Engineer: The target is an antibiotic biosynthesis monooxygenase from Gammaproteobacteria: MYVVANRVPVAAEWHDAFEERFRARAGQVDLQPGFVRMEILRPDSEDGVYIVLTHWQDKAAFENWVGSDDFKIAHQNPLPKEAFTGPGKLERHTAIIVSEKS

The starting nanobody is: ELQLVESGGGLVQAGGSLTVSCAASGFTLGKNFTGWSRQAPGKERELVAMIYTIMFIDYADTVEGRFTISRDNAKNTLYLQMNSLKPEDTAMYYCVAQLFTKPGKPPNEYDYWGQGTQVTVSG

Folding the sequences together gives this model.
């Protein structure tokens, strides 16, 4: 499983607006070939960052998403620059050990 | 007419720093996906860094932590700050863009490419 974490530093007054974009609808990403799931992680601290965490069957599935028209649609109306206290940071991992409750 | 013009390339010693820039005309960088691709001699082109949105910035693993992509929307100019340069970073660096008005493209393919600026890192 290929795991992508996008770390997003959202300004405090913009937290509700940021979360609402994902509650309204995840949209085309959850219909993409090889998509497994998405989690939006709210920081526990006031100065923490959000994590948009996505799980893919493999790296190619994620890369095909990024190159798709659906990705453009999902990103065509970003929140304004003032919503963010810095740039996002994308991290990519391969899950090599998975333990789930049986 | 849409143009991407790179500048700031040159010769630098290993461990050094360099900033390359890309001036865009004919379209707005901030409303499109923009970034840097590079090609070393005898190698395929590879992504260096891409700004999809301010929230979604992607770096190649080989440059992560050393390179920083940024954009000045007032000047319609894209930058790549390169620190801790290695001989392996020697390449032609291309400014690239993927426009919202055009169809999606496979990885490492883009609607527009600049002519490139050479960065040479001596060891």
């Amino acid at each position: 499983m290929y795991v992508v974490a996008n770390r997003v530093p959202v300004a405090a007054e913009w937290h509700d607006a940021f979360e609402e974009r994902f509650r309204a609808r995840a949209g085309q990403v959850d219909l993409q070939p090889g998509f497994v799931r998405m989690e939006i992680l709210r920081p526990d601290s006031e100065d923490g960052v959000y994590i948009v965490l996505t799980h893919w069957q493999d790296k190619a599935a994620f890369e095909n998403w990024v190159g798709s028209d659906d990705f453009k649609i999902a990103h065509q109306n970003p929140l304004p620059k003032e919503a963010f206290t810095g740039p996002g940071k994308l991290e990519r991992h391969t899950a090599i050990i998975v333990s789930e409750k049986s | 007419e849409l143009q991407l013009v790179e500048s700031g390339g040159g010769l630098v010693q290993a461990g050094g720093s360099l900033t390359v820039s890309c001036a865009a005309s004919g379209f707005t960088l901030g409303k499109n996906f923009t970034g840097w691709s590079r090609q070393a001699p005898g190698k395929e082109r590879e992504l260096v860094a891409m700004i999809y949105t301010i929230m979604f910035i992607d770096y190649a693993d080989t440059v992560e932590g050393r390179f920083t992509i940024s954009r000045d929307n007032a000047k319609n100019t894209l930058y790549l700050q390169m620190n801790s340069l290695k001989p392996e970073d020697t390449a032609m660096y291309y400014c690239v863009a993927q426009l919202f008005t055009k169809p999606g493209k496979p990885p490492n393919e883009y609607d527009y490419w600049g002519q490139g600026t050479q960065v040479t890192v001596s060891g």

Analyst: All structures and binding outcomes here are computational predictions, not measurements.

Engineer: Numbering each chain sequentially, what does Gly30→Ser/Phe100→Ile/Lys102→Gly/Gly104→Pro do to the binder? Gly30 has no steady contact, Phe100 touches target Lys72, His75 and Gln76, and the Lys102 and Gly104 backbones hydrogen-bond to target Lys72 and Asp69, respectively.

Analyst: This design ranks lower than the start. Ile100 loses target His75, while Pro104 rests against Ser68 and Asp69 without the hydrogen bond. Contacts at 30 and 102 are unchanged. Proline's missing amide hydrogen may matter, but this design cannot separate the replacements.

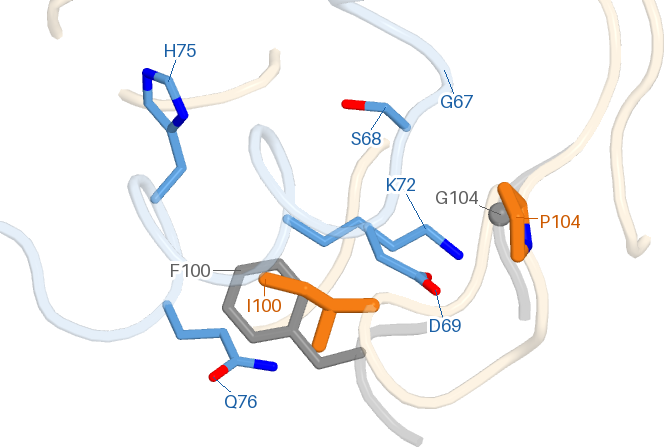
Phe100→Ile and Gly104→Pro near target Asp69, Lys72 and His75, with old side chains gray, new ones orange and target residues blue. The close-ups each come from a single predicted structure, whose polar contacts are dashed; the discussion ignores those that don't recur across predictions.

Engineer: What about Tyr52→Trp? The tyrosine, in CDR2, lies against target Val66 and Phe71.

Analyst: It is a poorer predicted binder than the start. Tryptophan touches the same residues, so its larger ring may simply fit this hydrophobic patch less well.

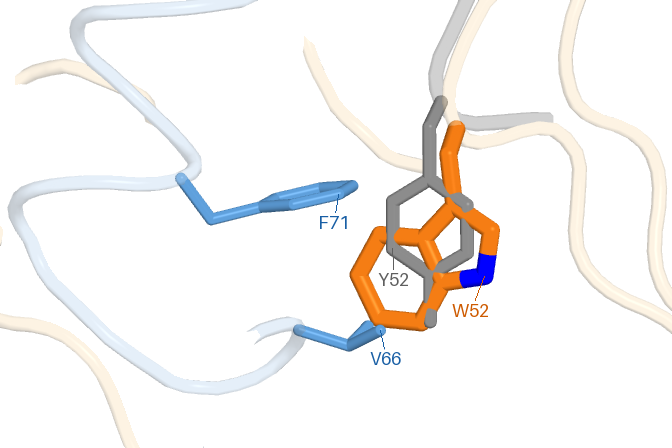
Tyr52→Trp beside target Val66 and Phe71.

Engineer: And Lys102→Gln, where the CDR3 backbone bonds to target Lys72?

Analyst: Computed binding is about the same. The bond persists, as it needs no particular side chain.

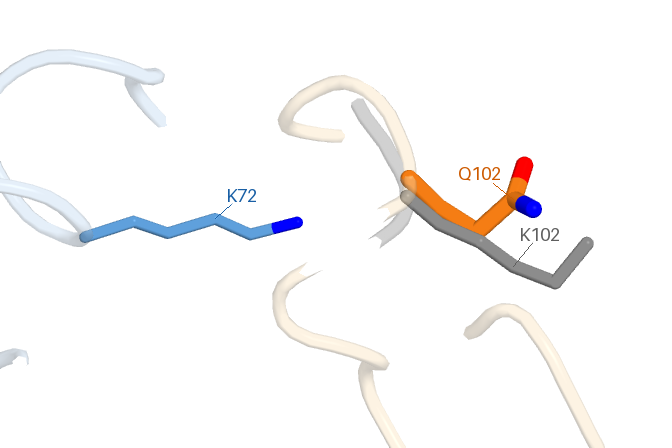
Lys102→Gln beside target Lys72.

Engineer: What if Lys102→Gly removes that side chain altogether?

Analyst: It ranks level with the start. Glycine also keeps the bond to target Lys72, suggesting that the side chain at 102 contributes little.

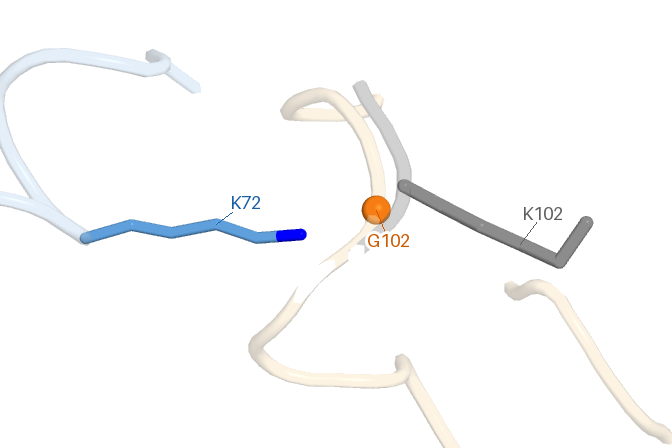
Lys102→Gly beside target Lys72.

Engineer: How does Ile57→Trp fare? This CDR2 isoleucine only grazes target Pro87 and Leu90.

Analyst: The ranking hardly moves. Tryptophan settles against target Pro87, but that loop contact apparently adds little.

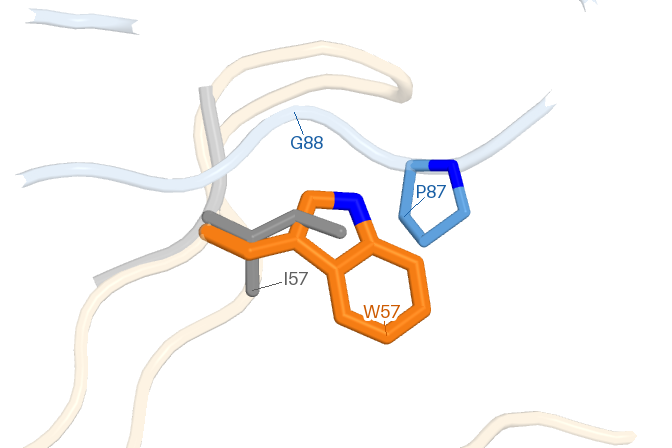
Ile57→Trp near target Pro87 and Gly88.

Engineer: Phe100→Tyr adds a hydroxyl to the CDR3 ring touching target Lys72, His75 and Gln76. What happens?

Analyst: Predicted binding holds steady. Tyrosine still meets target Lys72 and Gln76, and exchanges packing against His75 for a hydrogen bond to its backbone, perhaps an even trade.

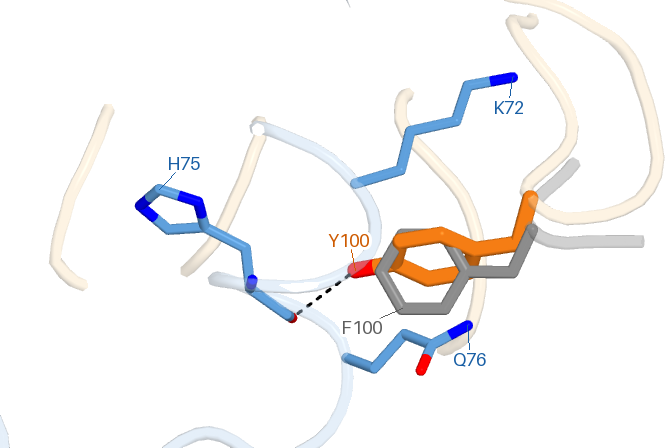
Phe100→Tyr with target Lys72, His75 and Gln76.

Engineer: What does Gly104→Pro do alone, where the glycine backbone bonds to target Asp69?

Analyst: Computed binding goes down, so the start remains the best design so far. Proline touches target Asp69 but cannot donate a hydrogen bond, a likely cause. Binder Pro103 and Lys105 also lose their backbone bonds to target Lys72 and Gly67, while binder Phe56 gains contact with target Trp65.

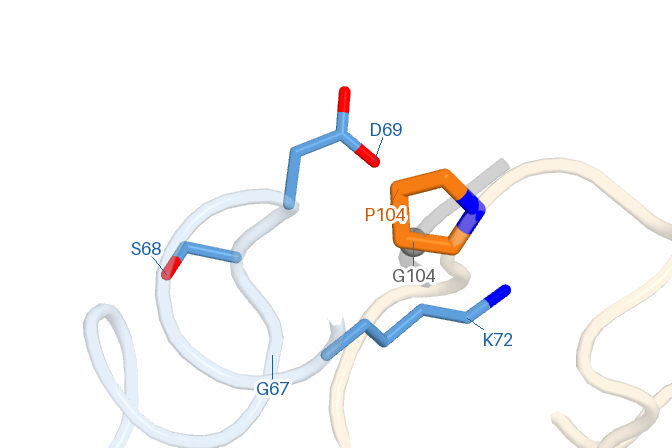
Gly104→Pro near target Gly67, Ser68, Asp69 and Lys72.

Engineer: And Met55→Ala? This CDR2 methionine touches target Val8 and Phe84, and its backbone bonds to target Asn6.

Analyst: It ranks far higher and becomes the best design so far. Alanine keeps the Asn6 bond and the Phe84 contact, though not Val8. The contacts alone don't explain the gain; methionine may be crowded beside the target's strand.

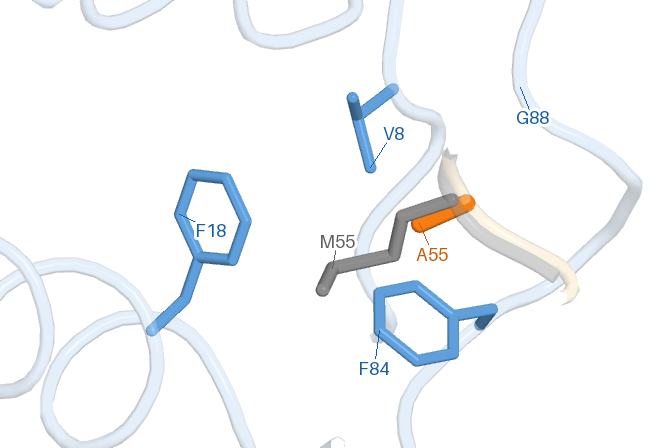
Met55→Ala among target Val8, Phe18, Phe84 and Gly88.

Engineer: With Ala55 kept, what comes of Phe100→Met, replacing the ring against target Lys72, His75 and Gln76?

Analyst: It is predicted to boost binding, and Met100 is carried forward too. Methionine touches target Lys72 and Gln76 but not His75. Its flexible chain may follow those long side chains more comfortably than a rigid ring does.

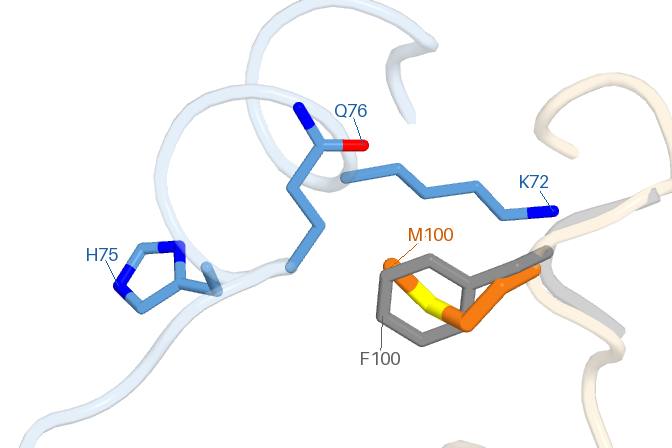
Phe100→Met with target Lys72, His75 and Gln76.

Engineer: What about Thr53→His/Gln98→Tyr/Met100→Tyr/Lys105→Leu? Thr53 touches target His75 and Pro78, Gln98 meets target Lys72, Met100 has the contacts just described, and the Lys105 backbone bonds to target Gly67.

Analyst: That design ranks far worse than the best so far. All those contacts survive, Tyr98 adds a hydrogen bond to the target's Gly67 backbone, and binder Ile54 reaches target Gly86. Nothing there explains the drop, and no single replacement can be blamed.

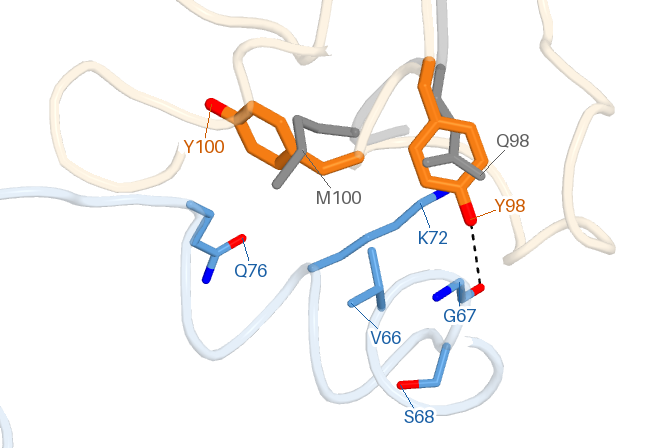
Met100→Tyr and Gln98→Tyr near target Gly67, Lys72 and Gln76.

Engineer: How about Gly104→Ala, at the backbone bond to target Asp69?

Analyst: It ranks about the same and is set aside. Alanine, unlike proline, keeps that bond, and it nestles against target Ser68, Asp69 and Lys72. Binder Pro103 and Lys105 lose their backbone bonds to the target, which may offset the added contact.

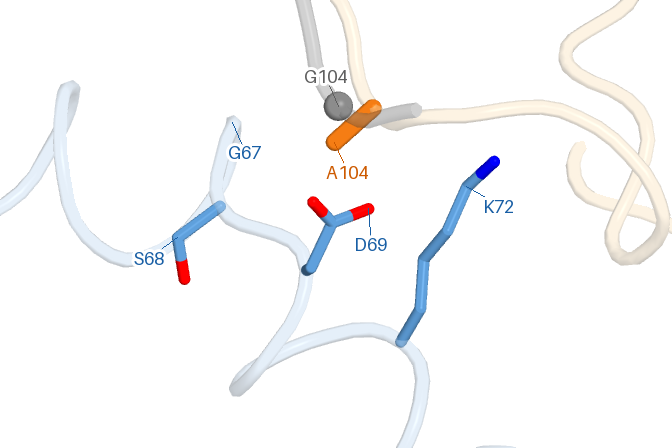
Gly104→Ala near target Gly67, Ser68, Asp69 and Lys72.

Engineer: And Pro107→Tyr? This CDR3 proline leans on target Glu63.

Analyst: Computed binding is essentially unchanged, so proline stays. Tyrosine keeps target Glu63, reaches Val66 and hydrogen-bonds to Arg92. The cost of stripping water from these polar groups may cancel the benefit.

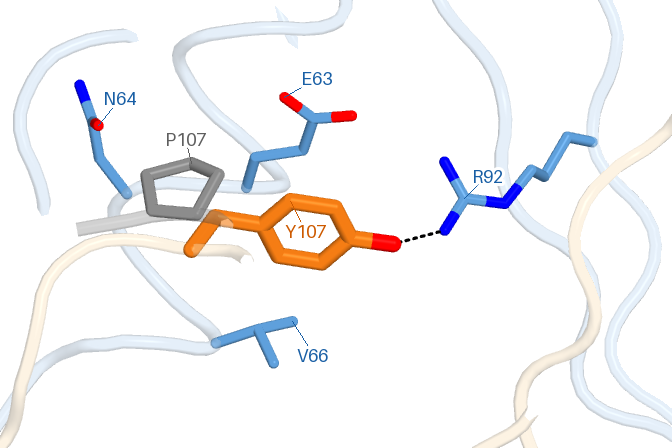
Pro107→Tyr with target Glu63, Val66 and Arg92.

Engineer: What does Tyr52→Gln do, replacing the ring against target Val66 and Phe71?

Analyst: It is predicted to diminish binding. Glutamine retains target Phe71 but loses Val66. Together with the tryptophan result, this suggests the patch suits a ring of about tyrosine's size.

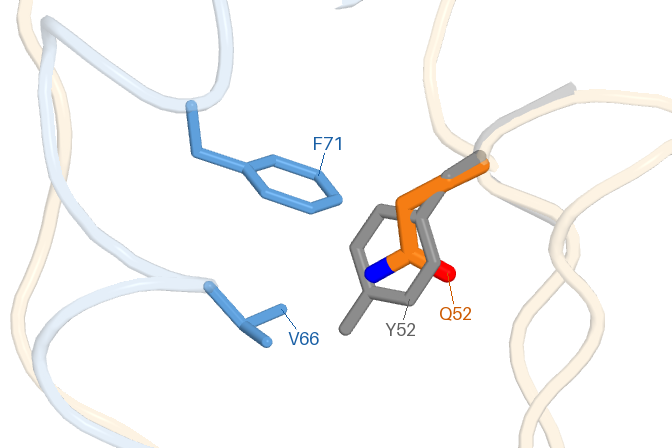
Tyr52→Gln beside target Val66 and Phe71.

Engineer: And Ala55→Tyr, where alanine touches target Phe84 and bonds to Asn6?

Analyst: The design ranks lower. Tyrosine keeps both interactions and adds target Val8 and His75. As with methionine, more contact brings poorer predicted binding, probably because space here is tight.

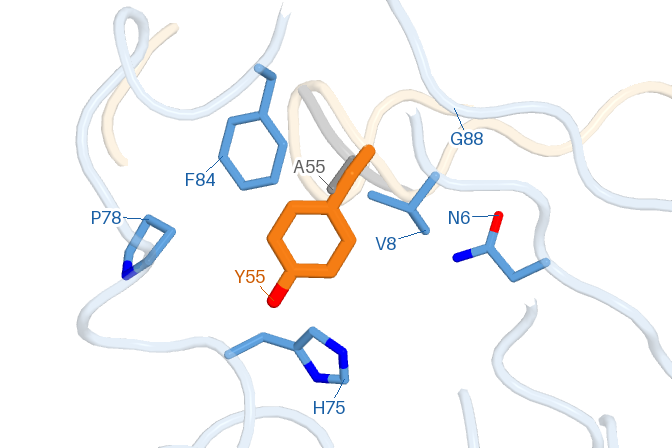
Ala55→Tyr among target Asn6, Val8, His75 and Phe84.

Engineer: What about Thr34→Val, at a CDR1 position with no consistent target contact?

Analyst: It ranks alongside the best design so far, which stays as it is. Valine, similar in shape to threonine, doesn't engage the target either.

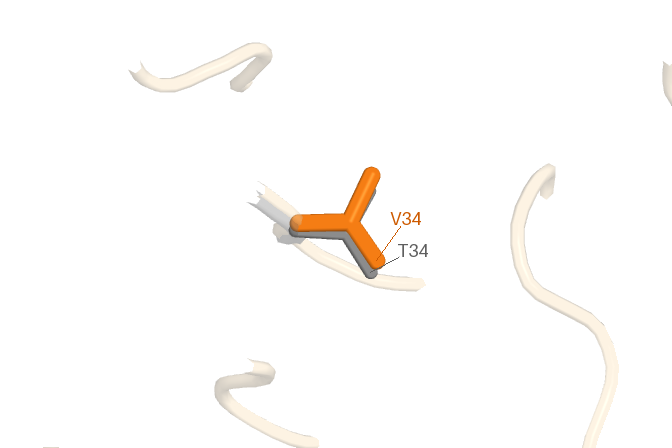
Thr34→Val, with no target residue near enough to draw.

Engineer: How does Thr34→Val/Gly104→Ala/Pro107→Tyr/Asn108→Gly fare? Gly104 bonds to target Asp69 and Pro107 touches target Glu63, while Thr34 and Asn108 make no lasting contact.

Analyst: Computed binding goes up, and all four are kept. Ala104 and Tyr107 make the same contacts as they do singly, including the bonds to target Asp69 and Arg92, and binder Pro103 and Lys105 again lose their backbone bonds. Val34 and Gly108 have no steady target partner. Glycine might help CDR3 accommodate the other changes, or small effects might add up, but no design tests Asn108→Gly alone.

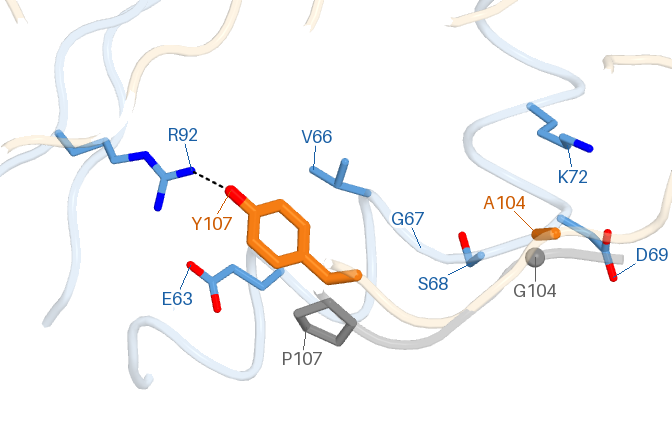
Gly104→Ala and Pro107→Tyr near target Glu63, Val66, Asp69 and Arg92.

Engineer: And Ile54→Asn on that design? This CDR2 isoleucine touches target Phe84, and its backbone bonds to that of target Gly88.

Analyst: It is a poorer predicted binder. Both interactions remain, so the likely cost is chemical: a polar amide suits the target's Phe84 ring less well than a hydrocarbon side chain does.

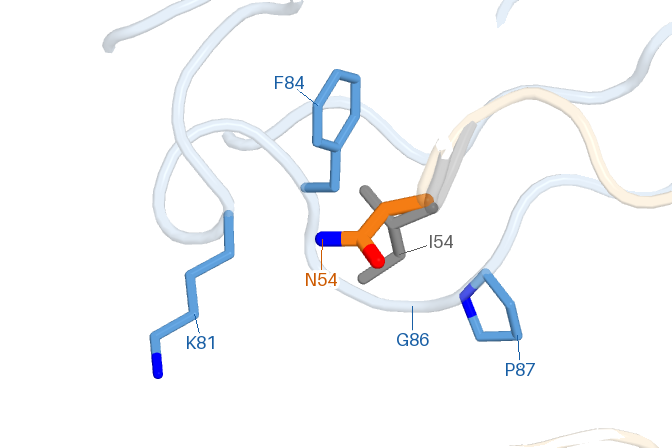
Ile54→Asn near target Lys81, Phe84, Gly86 and Pro87.

Engineer: Which design is best overall?

Analyst: The one carrying Thr34→Val/Met55→Ala/Phe100→Met/Gly104→Ala/Pro107→Tyr/Asn108→Gly, which ranks far above the start and has a confidently predicted interface: ELQLVESGGGLVQAGGSLTVSCAASGFTLGKNFVGWSRQAPGKERELVAMIYTIAFIDYADTVEGRFTISRDNAKNTLYLQMNSLKPEDTAMYYCVAQLMTKPAKPYGEYDYWGQGTQVTVSG

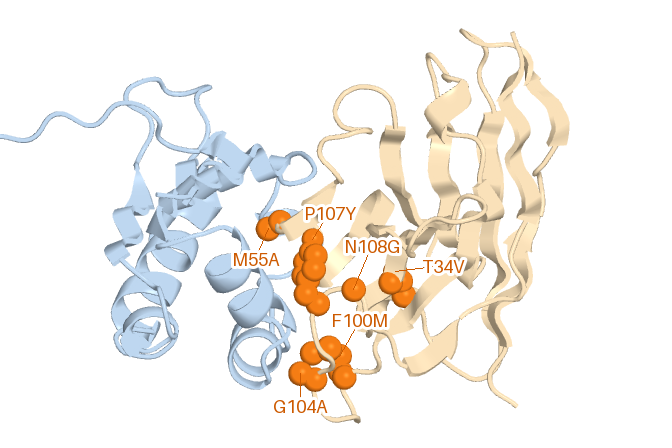
The final complex, with the target pale blue, the binder pale orange and side chains that differ from the start as orange spheres.

Engineer: What does this target want from a binder?

Analyst: The predictions favor a closely fitting, largely hydrophobic CDR2: a small residue at 55, nonpolar isoleucine at 54 against target Phe84, and tyrosine at 52 against target Val66 and Phe71. Binder Phe33 and Phe56 also meet target Phe71, and binder Asp58 forms a salt bridge with target Arg92, though no design varies them.

In CDR3, they favor flexible methionine at 100 along target Lys72 and Gln76, and a backbone at 104 that can hydrogen-bond to target Asp69. The side chain at 102 seems to matter little. Ala104 and Tyr107 improve predicted binding only in the combination with Val34 and Gly108.

They argue against bulk at 55, asparagine at 54, tryptophan or glutamine at 52, and proline at 104. On this surface, fit appears to count for more than added contact.